# Refining an Antibody Fv Against the Surfactin Synthase Subunit 2 Carrier Domain

## The starting design and how it sits

The target is the carrier domain of surfactin synthase subunit 2 from Bacillus subtilis. The binder is an antibody Fv, a heavy variable domain paired with a light one. Every structure and every binding outcome below is computed; nothing here has been measured at the bench.

Target sequence: APETALEESLCRIWQKTLGIEAIGIDDNFFDLGGHSLKGMMLIANIQAELEKSVPLKALFEQPTVRQLAAYMEASA

Starting binder sequence: VH: EVKLVESGGGLVQPGGSLRLSCATSGFTLDKYLMAWVRQPPGKALEWLAFIVAPESVETTDYSASVKGRFTISRDNSQSILYLQMNTLRAEDSATYYCARFDVDDPEDKYWGQGTLVTVSA VL: QVLMTQTPLSLPVSLGDQASISCRSSQSVRNSNGDDLLEWYLQKPGQSPKLLIYKASNRASGVPDRFSGSGSGTDFTLKISRVEAEDLGVYYCFQDLYFSLTFGGGTKLEIK

Predicted structure:
């Protein structure tokens, strides 16, 4: 379950991008049906909804909601 | 009918610049993930850059080989995708393609016919 | 970075022959849903690549049934049961599971 507002937002964005209803904050994007093109869309949705720029490489290296949220908070 | 037509290739000296254009028709350019891909003579295809703009907020990213030197952009009113290439090197010599990708449907991909860039002294 | 290795690099054939082209990835391209995100393209001289096979074994619309894809995980094969003149060109495998979209080095199908 999401523990922060950022994690809640990322869960919604994950769900929107992957077209799935349930996601845990420790689920790996690429294990949930993600791939490079959907990853590009995920990054774009983050920028559109949260006004935060996240390089695509960061998703590869931090592929869960928990990990990416921590990356984004550290980069603020 | 979806069409993509690249132009602007040519001969350029190392260190020079070119801007490639991709004229698009048959779809609304700003609704799709667009990319540039290149193919050096006799070698494999290499993706270079993408652009997508959900909710009209543009997001771009680049392969490591061109990041900092190349810029993808577009003019939605003219339906043209661009690739600005600066600080060109001999290894940038290739045929350059624009492409439209669909993130959910692998059959919904369209490619242009390519434009040749030759970087030589 | 996922490496995609194709063999052979050149495959000379006579028209009517069977052709078999191999693609090996350095990492599994199978996602958690069990789909292999592996595609095959044909690029004819002077043309852009055209999709033949997606998800390892599904023929794209309009692709003749003499083309078939097989394999899983890291090892994939494209077969052409009876080569026709229109099949000549360079074949590429392609993966899009991982971050960098990666094409194989190509296999040139040409007349003996």
């Amino acid at each position: 379950a999401p523990e922060t507002a950022l994690e809640e937002s990322l869960c919604r964005i994950w769900q929107k991008t992957l077209g799935i209803e349930a996601i845990g904050i420790d689920d790996n994007f690429f294990d949930l049906g993600g791939h490079s093109l959907k990853g590009m869309m995920l990054i774009a949705n983050i920028q559109a909804e949260l006004e935060k720029s996240v390089p695509l490489k960061a998703l590869f290296e931090q592929p869960t909601v928990r990990q990416l949220a921590a990356y984004m908070e550290a980069s603020a | 009918e979806v069409k993509l037509v690249e132009s602007g290739g040519g001969l350029v000296q190392p260190g020079g610049s070119l801007r490639l254009s991709c004229a698009t028709s048959g779809f609304t350019l700003d609704k799709y993930l667009m990319a540039w891909v290149r193919q050096p003579p006799g070698k494999a295809l290499e993706w270079l850059a993408f652009i997508v703009a959900p909710e009209s907020v543009e997001t771009t990213d680049y392969s490591a080989s061109v990041k900092g030197r190349f810029t993808i952009s577009r003019d939605n009113s003219q339906s043209i995708l661009y690739l600005q290439m600066n600080t060109l090197r001999a290894e940038d010599s290739a045929t350059y393609y624009c492409a439209r990708f669909d993130v959910d449907d692998p059959e919904d991909k369209y490619w242009g016919q390519g434009t040749l860039v030759t970087v030589s002294a | 970075q996922v490496l995609m290795t194709q063999t052979p690099l050149s495959l000379p054939v006579s028209l009517g022959d069977q052709a078999s082209i191999s693609c090996r990835s350095s990492q599994s391209v199978r996602n958690s849903n069990g789909d292999d995100l592996l595609e095959w393209y044909l690029q004819k001289p002077g043309q852009s690549p055209k999709l033949l096979i997606y998800k390892a074994s599904n023929r794209a619309s309009g692709v003749p049934d003499r083309f078939s894809g097989s394999g899983s995980g890291t090892d994939f094969t494209l077969k052409i049961s009876r080569v026709e003149a229109e099949d000549l060109g360079v074949y590429y495998c392609f993966q899009d599971l991982y971050f960098s979209l990666t094409f194989g080095g190509g296999t040139k199908l040409e007349i003996k």

Binder residues carry the prefix H: or L: for their chain, and target residues are called the target's. Numbering runs sequentially along each chain, so it will not match standard antibody schemes.

The binder sits over the target's Phe30 to Leu37 stretch and the helices that follow. The heavy chain covers the greasy side: H:Leu33 and H:Phe50 rest on the target's Met40, H:Val52 on Met41, and H:Pro54 on Ala44. H:Thr59 touches Ile43 and Ala44 and hydrogen-bonds Gln47. In CDR-H3, H:Val103 lies against Leu37 and Met41, while H:Asp104 forms a salt bridge with Lys38. The light chain handles the loop. CDR-L3 runs along the target's Ser36 through several hydrogen bonds made by its own backbone, L:Phe99 reaches Leu56, Lys57 and Phe60, and L:Leu37 in CDR-L1 covers His35.

## Trial 1: L:D96H

L:Asp96 lies in CDR-L3, where its backbone pairs with the backbone of the target's Ser36. The change swaps an acidic side chain for an aromatic, weakly basic one.

The L:D96H variant should, by prediction, bind the target as well as the working design, which stays as it was. L:His96 keeps the backbone pairing, and its backbone and that of L:Leu97 each add a hydrogen bond to Ser36, while H:Phe101 loses Leu37. The likely reason for so little effect is that the main bond here belongs to the backbone, which both residues share.

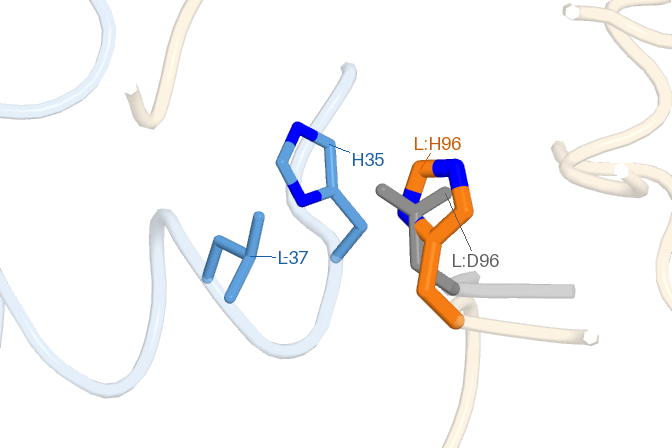
Close-up of L:D96H near the target's His35 and Leu37, with the old side chain in gray, the new one in orange and target residues in blue. The close-ups each come from a single predicted structure, whose polar contacts are dashed; a bond that most other predictions lack is treated as absent in the text.

## Trial 2: L:Y98H

L:Tyr98, also in CDR-L3, does two things: its backbone hydrogen-bonds the target's Ser36, and its ring rests on Phe60. Histidine is a smaller, more polar ring.

For this binder, L:Y98H is predicted to be binding-neutral, and it is not carried forward. The backbone bond survives and the Phe60 contact disappears. That suggests the ring's touch on Phe60 contributes little.

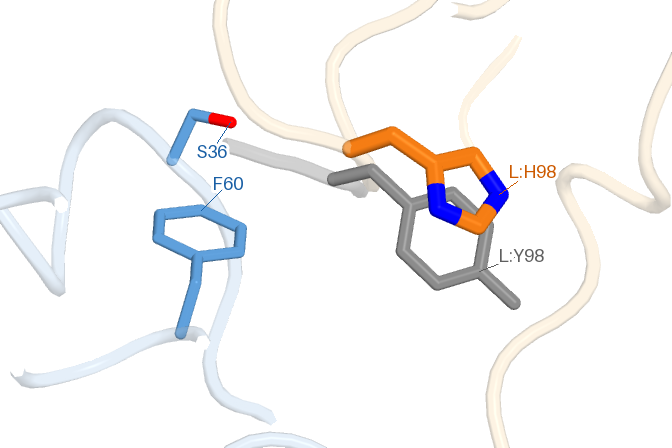
Close-up of L:Y98H beside the target's Ser36 and Phe60.

## Trial 3: H:L33I, H:E58N and L:L101F

Three changes arrive together. H:Leu33 in CDR-H1 rests on the target's Met40. H:Glu58 in CDR-H2 hydrogen-bonds Gln47 through its backbone. L:Leu101 in CDR-L3 sits against Ser36 and Met40.

The predicted binding call for the trio against the target is no change, so the working design stands. H:Ile33 and L:Phe101 both extend their contacts to Leu37, and L:Leu97 gains a backbone bond to Ser36. Against that, H:Asn58 only grazes Gln47, H:Val103 loses its backbone bond to His35, and the H:Asp104 salt bridge with Lys38 is gone. Added greasy contact may be offsetting lost polar contact, but the three effects cannot be separated.

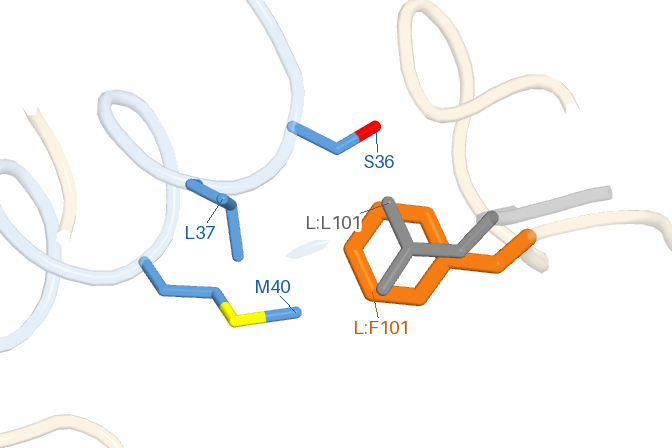
Close-up of L:L101F beside the target's Ser36, Leu37 and Met40.

## Trial 4: H:K109R, L:S32G and L:D96H

H:Lys109, in CDR-H3, has no lasting contact with the target. L:Ser32, in CDR-L1, touches the target's Asp31 and hydrogen-bonds its backbone through the serine side chain. L:Asp96 returns, again changed to histidine.

The triple variant is expected to bind the target more tightly than the working design, and all three changes are carried forward. L:Gly32 now pairs backbone to backbone with Phe30. L:Asn31 gains a side-chain hydrogen bond to the backbone of Gly34, and L:Asn33 settles on Gly33. L:His96 touches His35 and Leu37, while H:Arg109 merely grazes Leu37. A few contacts are lost, including the one between H:Val57 and Ala48. Removing the side chain at L:32 may let CDR-L1 sit closer to the loop, though the credit belongs to the set: L:D96H alone made no difference in the starting design.

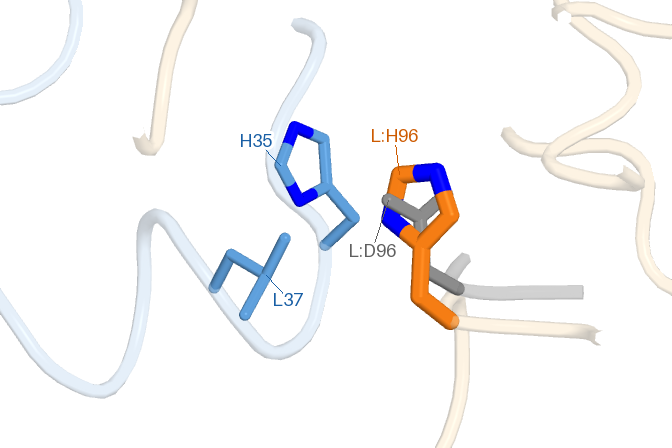
Close-up of L:D96H, one of three changes made together, near the target's His35 and Leu37.

## Trial 5: L:L37V, L:L97R and L:Y98N

L:Leu37 covers the target's His35. L:Leu97 does too, and its backbone also bonds with Ser36. L:Tyr98 keeps its backbone bond to Ser36 and its contact with Phe60. The changes shorten the first, charge the second and make the third small and polar.

For this binder, the three changes together are predicted to be binding-neutral, and none is kept. L:Val37 still covers His35. L:Arg97 leaves His35 and Ser36 and lies against Phe30 instead, while L:Asn98 keeps only its backbone bond. Neighboring contacts shift in both directions, so gains and losses may roughly cancel.

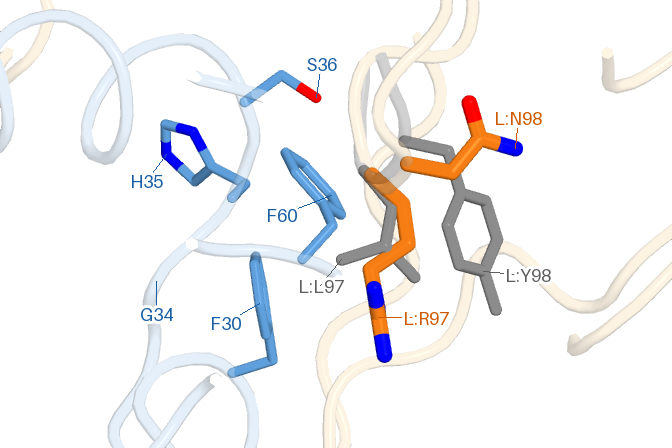
Close-up of L:L97R and L:Y98N among the target's Phe30, Gly34, His35, Ser36 and Phe60.

## Trial 6: L:L97I

L:Leu97 is now changed alone, to a residue of the same size and greasiness but a different shape. It starts with its contact on the target's His35 and its backbone bonds to Ser36.

The modelled binding call for L:L97I against the target is a loss, and leucine stays. The backbone bonds hold, but the His35 contact goes. So do L:His96's contact with Leu37, L:Phe99's with Met40 and L:Asn31's hydrogen bond to Gly34. Isoleucine's branching close to the backbone probably fits this spot less well.

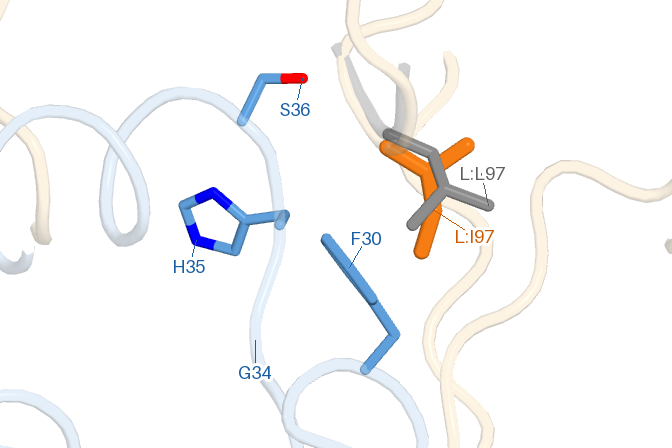
Close-up of L:L97I near the target's Phe30, Gly34, His35 and Ser36.

## Trial 7: L:G32N

L:Gly32, in CDR-L1, has no side chain and pairs its backbone with that of the target's Phe30. Asparagine adds a polar side chain.

The L:G32N variant is predicted to bind the target less tightly than the working design, so glycine remains. L:Asn32 does find a partner, touching and hydrogen-bonding Asp31, but the pairing with Phe30 is lost, as are L:Asn31's bond to Gly34 and L:Asn33's contact with Gly33. The added bulk probably costs the loop more than the new bond returns.

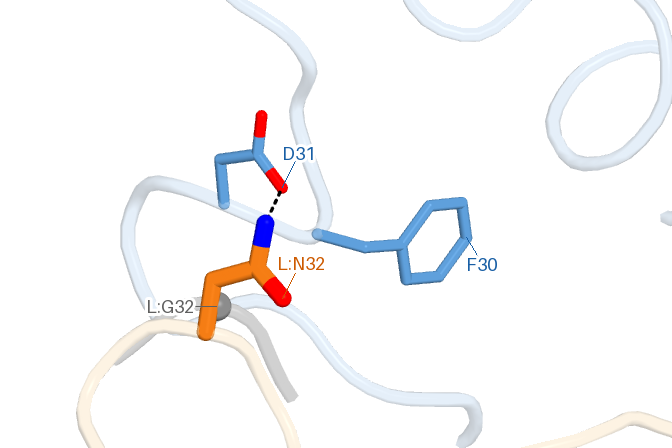
Close-up of L:G32N near the target's Phe30 and Asp31.

## Trial 8: H:L33P, H:P54T and H:V57I

All three changes fall in the heavy chain's greasy patch. H:Leu33 rests on the target's Met40, H:Pro54 touches Met41, Ala44 and Asn45, and H:Val57 lies on Gln47.

For this binder, the trio is predicted to hinder binding, and by a large margin; it is dropped. H:Pro33 loses its hold on the target, H:Thr54 keeps only Ala44, and H:Ile57 adds Ala48. H:Trp47 lets go of Met40, and H:Glu58 loses its backbone bond to Gln47. Lost greasy contact is a plausible cause, but the trial cannot say which change does the most harm.

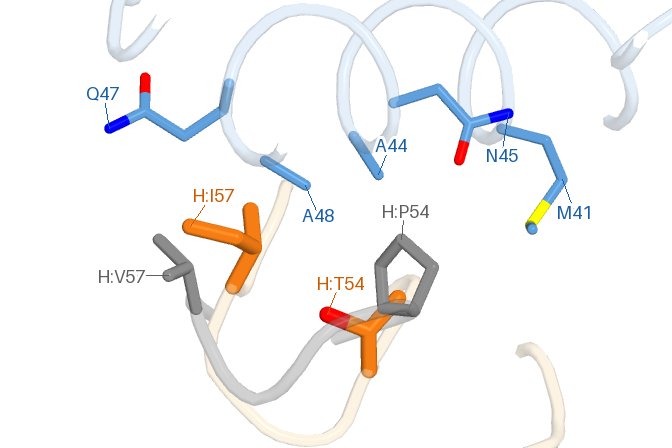
Close-up of H:P54T and H:V57I near the target's Met41, Ala44, Asn45, Gln47 and Ala48.

## Trial 9: H:D102F

H:Asp102, in CDR-H3, comes only fleetingly near the target's Leu37. Phenylalanine replaces its charge with a large greasy ring.

The computed binding call for H:D102F against the target is no change, and aspartate stays. H:Phe102 makes no lasting contact, and the small shifts elsewhere include H:Trp47 leaving Met40. A side chain that does not reach the target probably has little to offer it, whatever its chemistry.

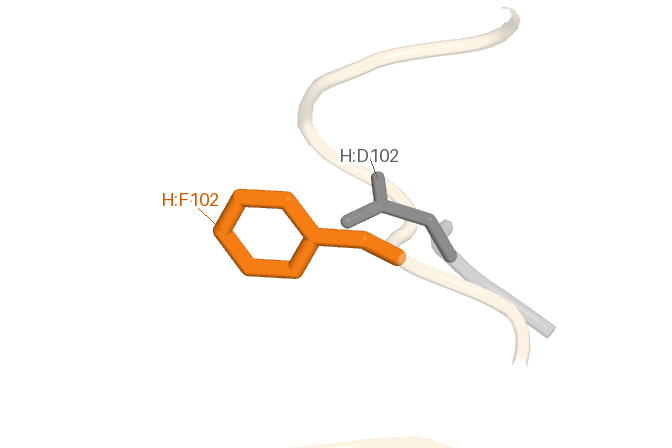
Close-up of H:D102F, with no target residue close enough to be drawn.

## Trial 10: L:N31S

L:Asn31, in CDR-L1, rests on the target's Gly33, and its side chain hydrogen-bonds the backbone of Gly34. Serine is polar too, but shorter.

The L:N31S variant should, on this prediction, bind the target less tightly than the working design, which keeps its asparagine. L:Ser31 makes only glancing contact with Phe30 and Gly34, and the hydrogen bond is gone. The shorter side chain probably cannot reach as asparagine does.

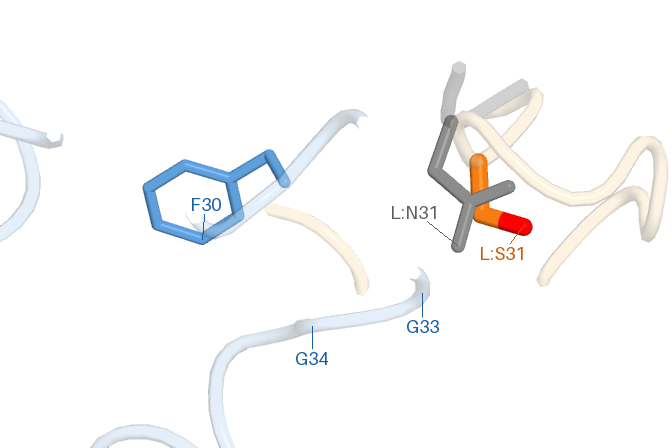
Close-up of L:N31S near the target's Phe30, Gly33 and Gly34.

## Trial 11: H:D102P

H:Asp102 is changed again, this time to rigid, uncharged proline. Its only link to the target is still the faint one to Leu37.

For this binder, H:D102P is expected to be binding-neutral, and it is not adopted. H:Pro102 grazes Leu37 much as aspartate did, while L:Leu101 trades Met40 for Leu37. As with phenylalanine, the position seems too remote to matter much.

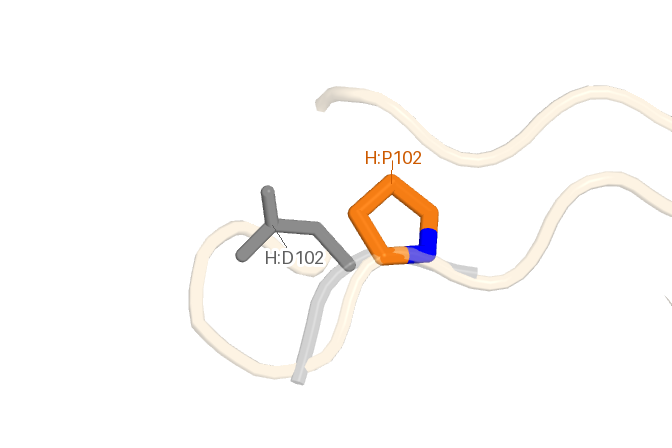
Close-up of H:D102P, with no target residue close enough to be drawn.

## Trial 12: L:L37K

L:Leu37, in CDR-L1, lies over the target's His35. Lysine is long enough to do the same but brings a positive charge.

The predicted binding call for L:L37K against the target is a loss, and leucine stays. L:Lys37 still touches His35, yet the salt bridge between H:Asp104 and Lys38 disappears. The new charge finds no opposite partner on the target, which may explain the cost.

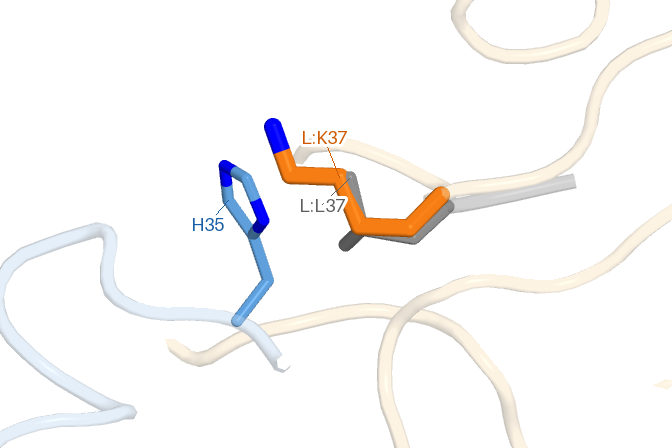
Close-up of L:L37K beside the target's His35.

## Trial 13: L:H96Q

L:His96 touches the target's His35 and Leu37, and its backbone pairs with that of Ser36. Glutamine is polar but not aromatic.

The L:H96Q variant is predicted to bind the target as well as the working design, and histidine is retained. L:Gln96 loses both side-chain contacts and keeps the backbone pairing. This again suggests that the backbone does most of the work here.

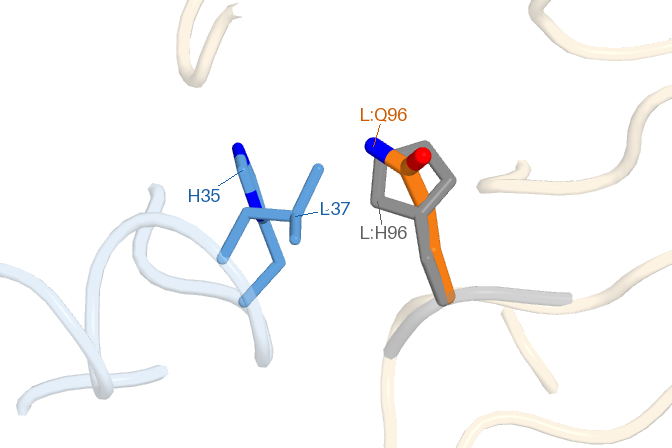
Close-up of L:H96Q near the target's His35 and Leu37.

## Trial 14: L:N31A

L:Asn31 is tested once more, still resting on Gly33 and bonded to the backbone of Gly34. Alanine removes the polar group altogether.

For this binder, L:N31A is predicted to hinder binding, and it is set aside. L:Ala31 has no lasting contact with the target, L:Asn33 leaves Gly33, and L:His96 leaves His35. Alanine cannot form the side-chain hydrogen bond, which is the likeliest reason.

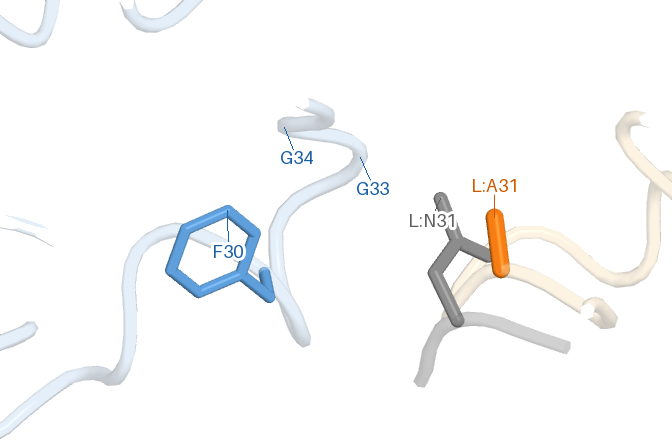
Close-up of L:N31A near the target's Phe30, Gly33 and Gly34.

## Trial 15: L:Y98G

L:Tyr98 still bonds the target's Ser36 through its backbone and rests its ring on Phe60. Glycine removes the side chain entirely.

The modelled binding call for L:Y98G against the target is a gain, and the change is carried forward. The backbone bond stays and the Phe60 contact goes. L:His96 gains a backbone bond to Ser36, L:Phe99 reaches Lys57 and H:Val57 reaches Ala48, while L:Leu97 and L:Phe99 each lose a backbone bond to Ser36. Glycine may let CDR-L3 settle more freely, but the mixed contacts do not settle the matter.

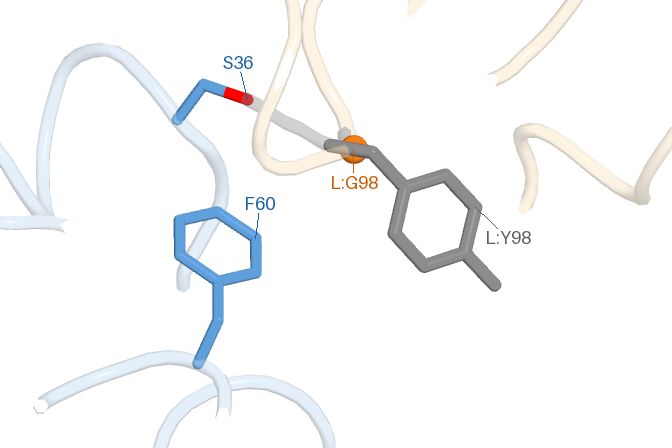
Close-up of L:Y98G beside the target's Ser36 and Phe60.

## Trial 16: L:F99Y

L:Phe99, in CDR-L3, rests on the target's Leu56, Lys57 and Phe60. Tyrosine keeps the ring and adds a hydroxyl group.

The L:F99Y variant should, by prediction, bind the target more tightly than the working design, and it is carried forward. L:Tyr99 touches the same three residues. The hydroxyl may suit a site that mixes greasy and charged groups, but the contacts alone do not explain the gain.

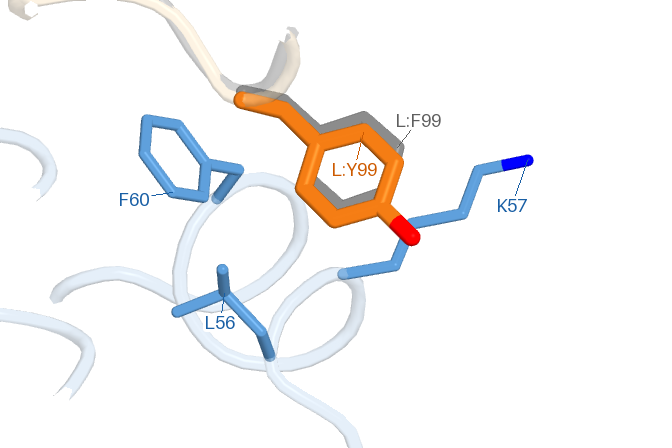
Close-up of L:F99Y near the target's Leu56, Lys57 and Phe60.

## The final design

The working design after L:F99Y is the overall best, predicted to bind far better than the start. It carries H:K109R, L:S32G, L:D96H, L:Y98G and L:F99Y.

Final binder sequence: VH: EVKLVESGGGLVQPGGSLRLSCATSGFTLDKYLMAWVRQPPGKALEWLAFIVAPESVETTDYSASVKGRFTISRDNSQSILYLQMNTLRAEDSATYYCARFDVDDPEDRYWGQGTLVTVSA VL: QVLMTQTPLSLPVSLGDQASISCRSSQSVRNGNGDDLLEWYLQKPGQSPKLLIYKASNRASGVPDRFSGSGSGTDFTLKISRVEAEDLGVYYCFQHLGYSLTFGGGTKLEIK

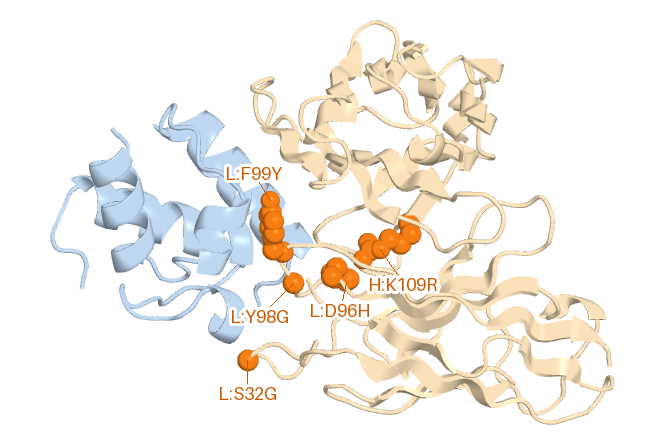
The whole final complex, with the target in pale blue, the binder in pale orange and the side chains that differ from the start as orange spheres.

## What this target wants from a binder

The predictions favor a light chain that follows the target's Phe30 to Ser36 loop closely. At L:31 they favor asparagine, whose side chain bonds the loop's backbone; serine and alanine both fall short. At L:32 they favor glycine over asparagine, while its advantage over serine was seen only alongside other changes.

In CDR-L3, the backbone bonds to Ser36 matter more than some of the side chains. L:96 accepts aspartate, histidine or glutamine with little predicted difference. L:98 does best with glycine, and histidine there is no better than tyrosine. L:97 favors leucine over isoleucine; arginine was tolerated only in a mixed set. L:99 calls for an aromatic ring, with tyrosine ahead of phenylalanine. L:37 should stay greasy: lysine is predicted to cost binding, while valine passed only in company.

The heavy chain's part is to cover Met40, Met41 and Ala44 with greasy side chains. Changing H:33, H:54 and H:57 together, with proline at H:33, is best avoided, though the culprit is unknown. H:102 can vary freely, at least to phenylalanine or proline, and is a poor place to seek affinity.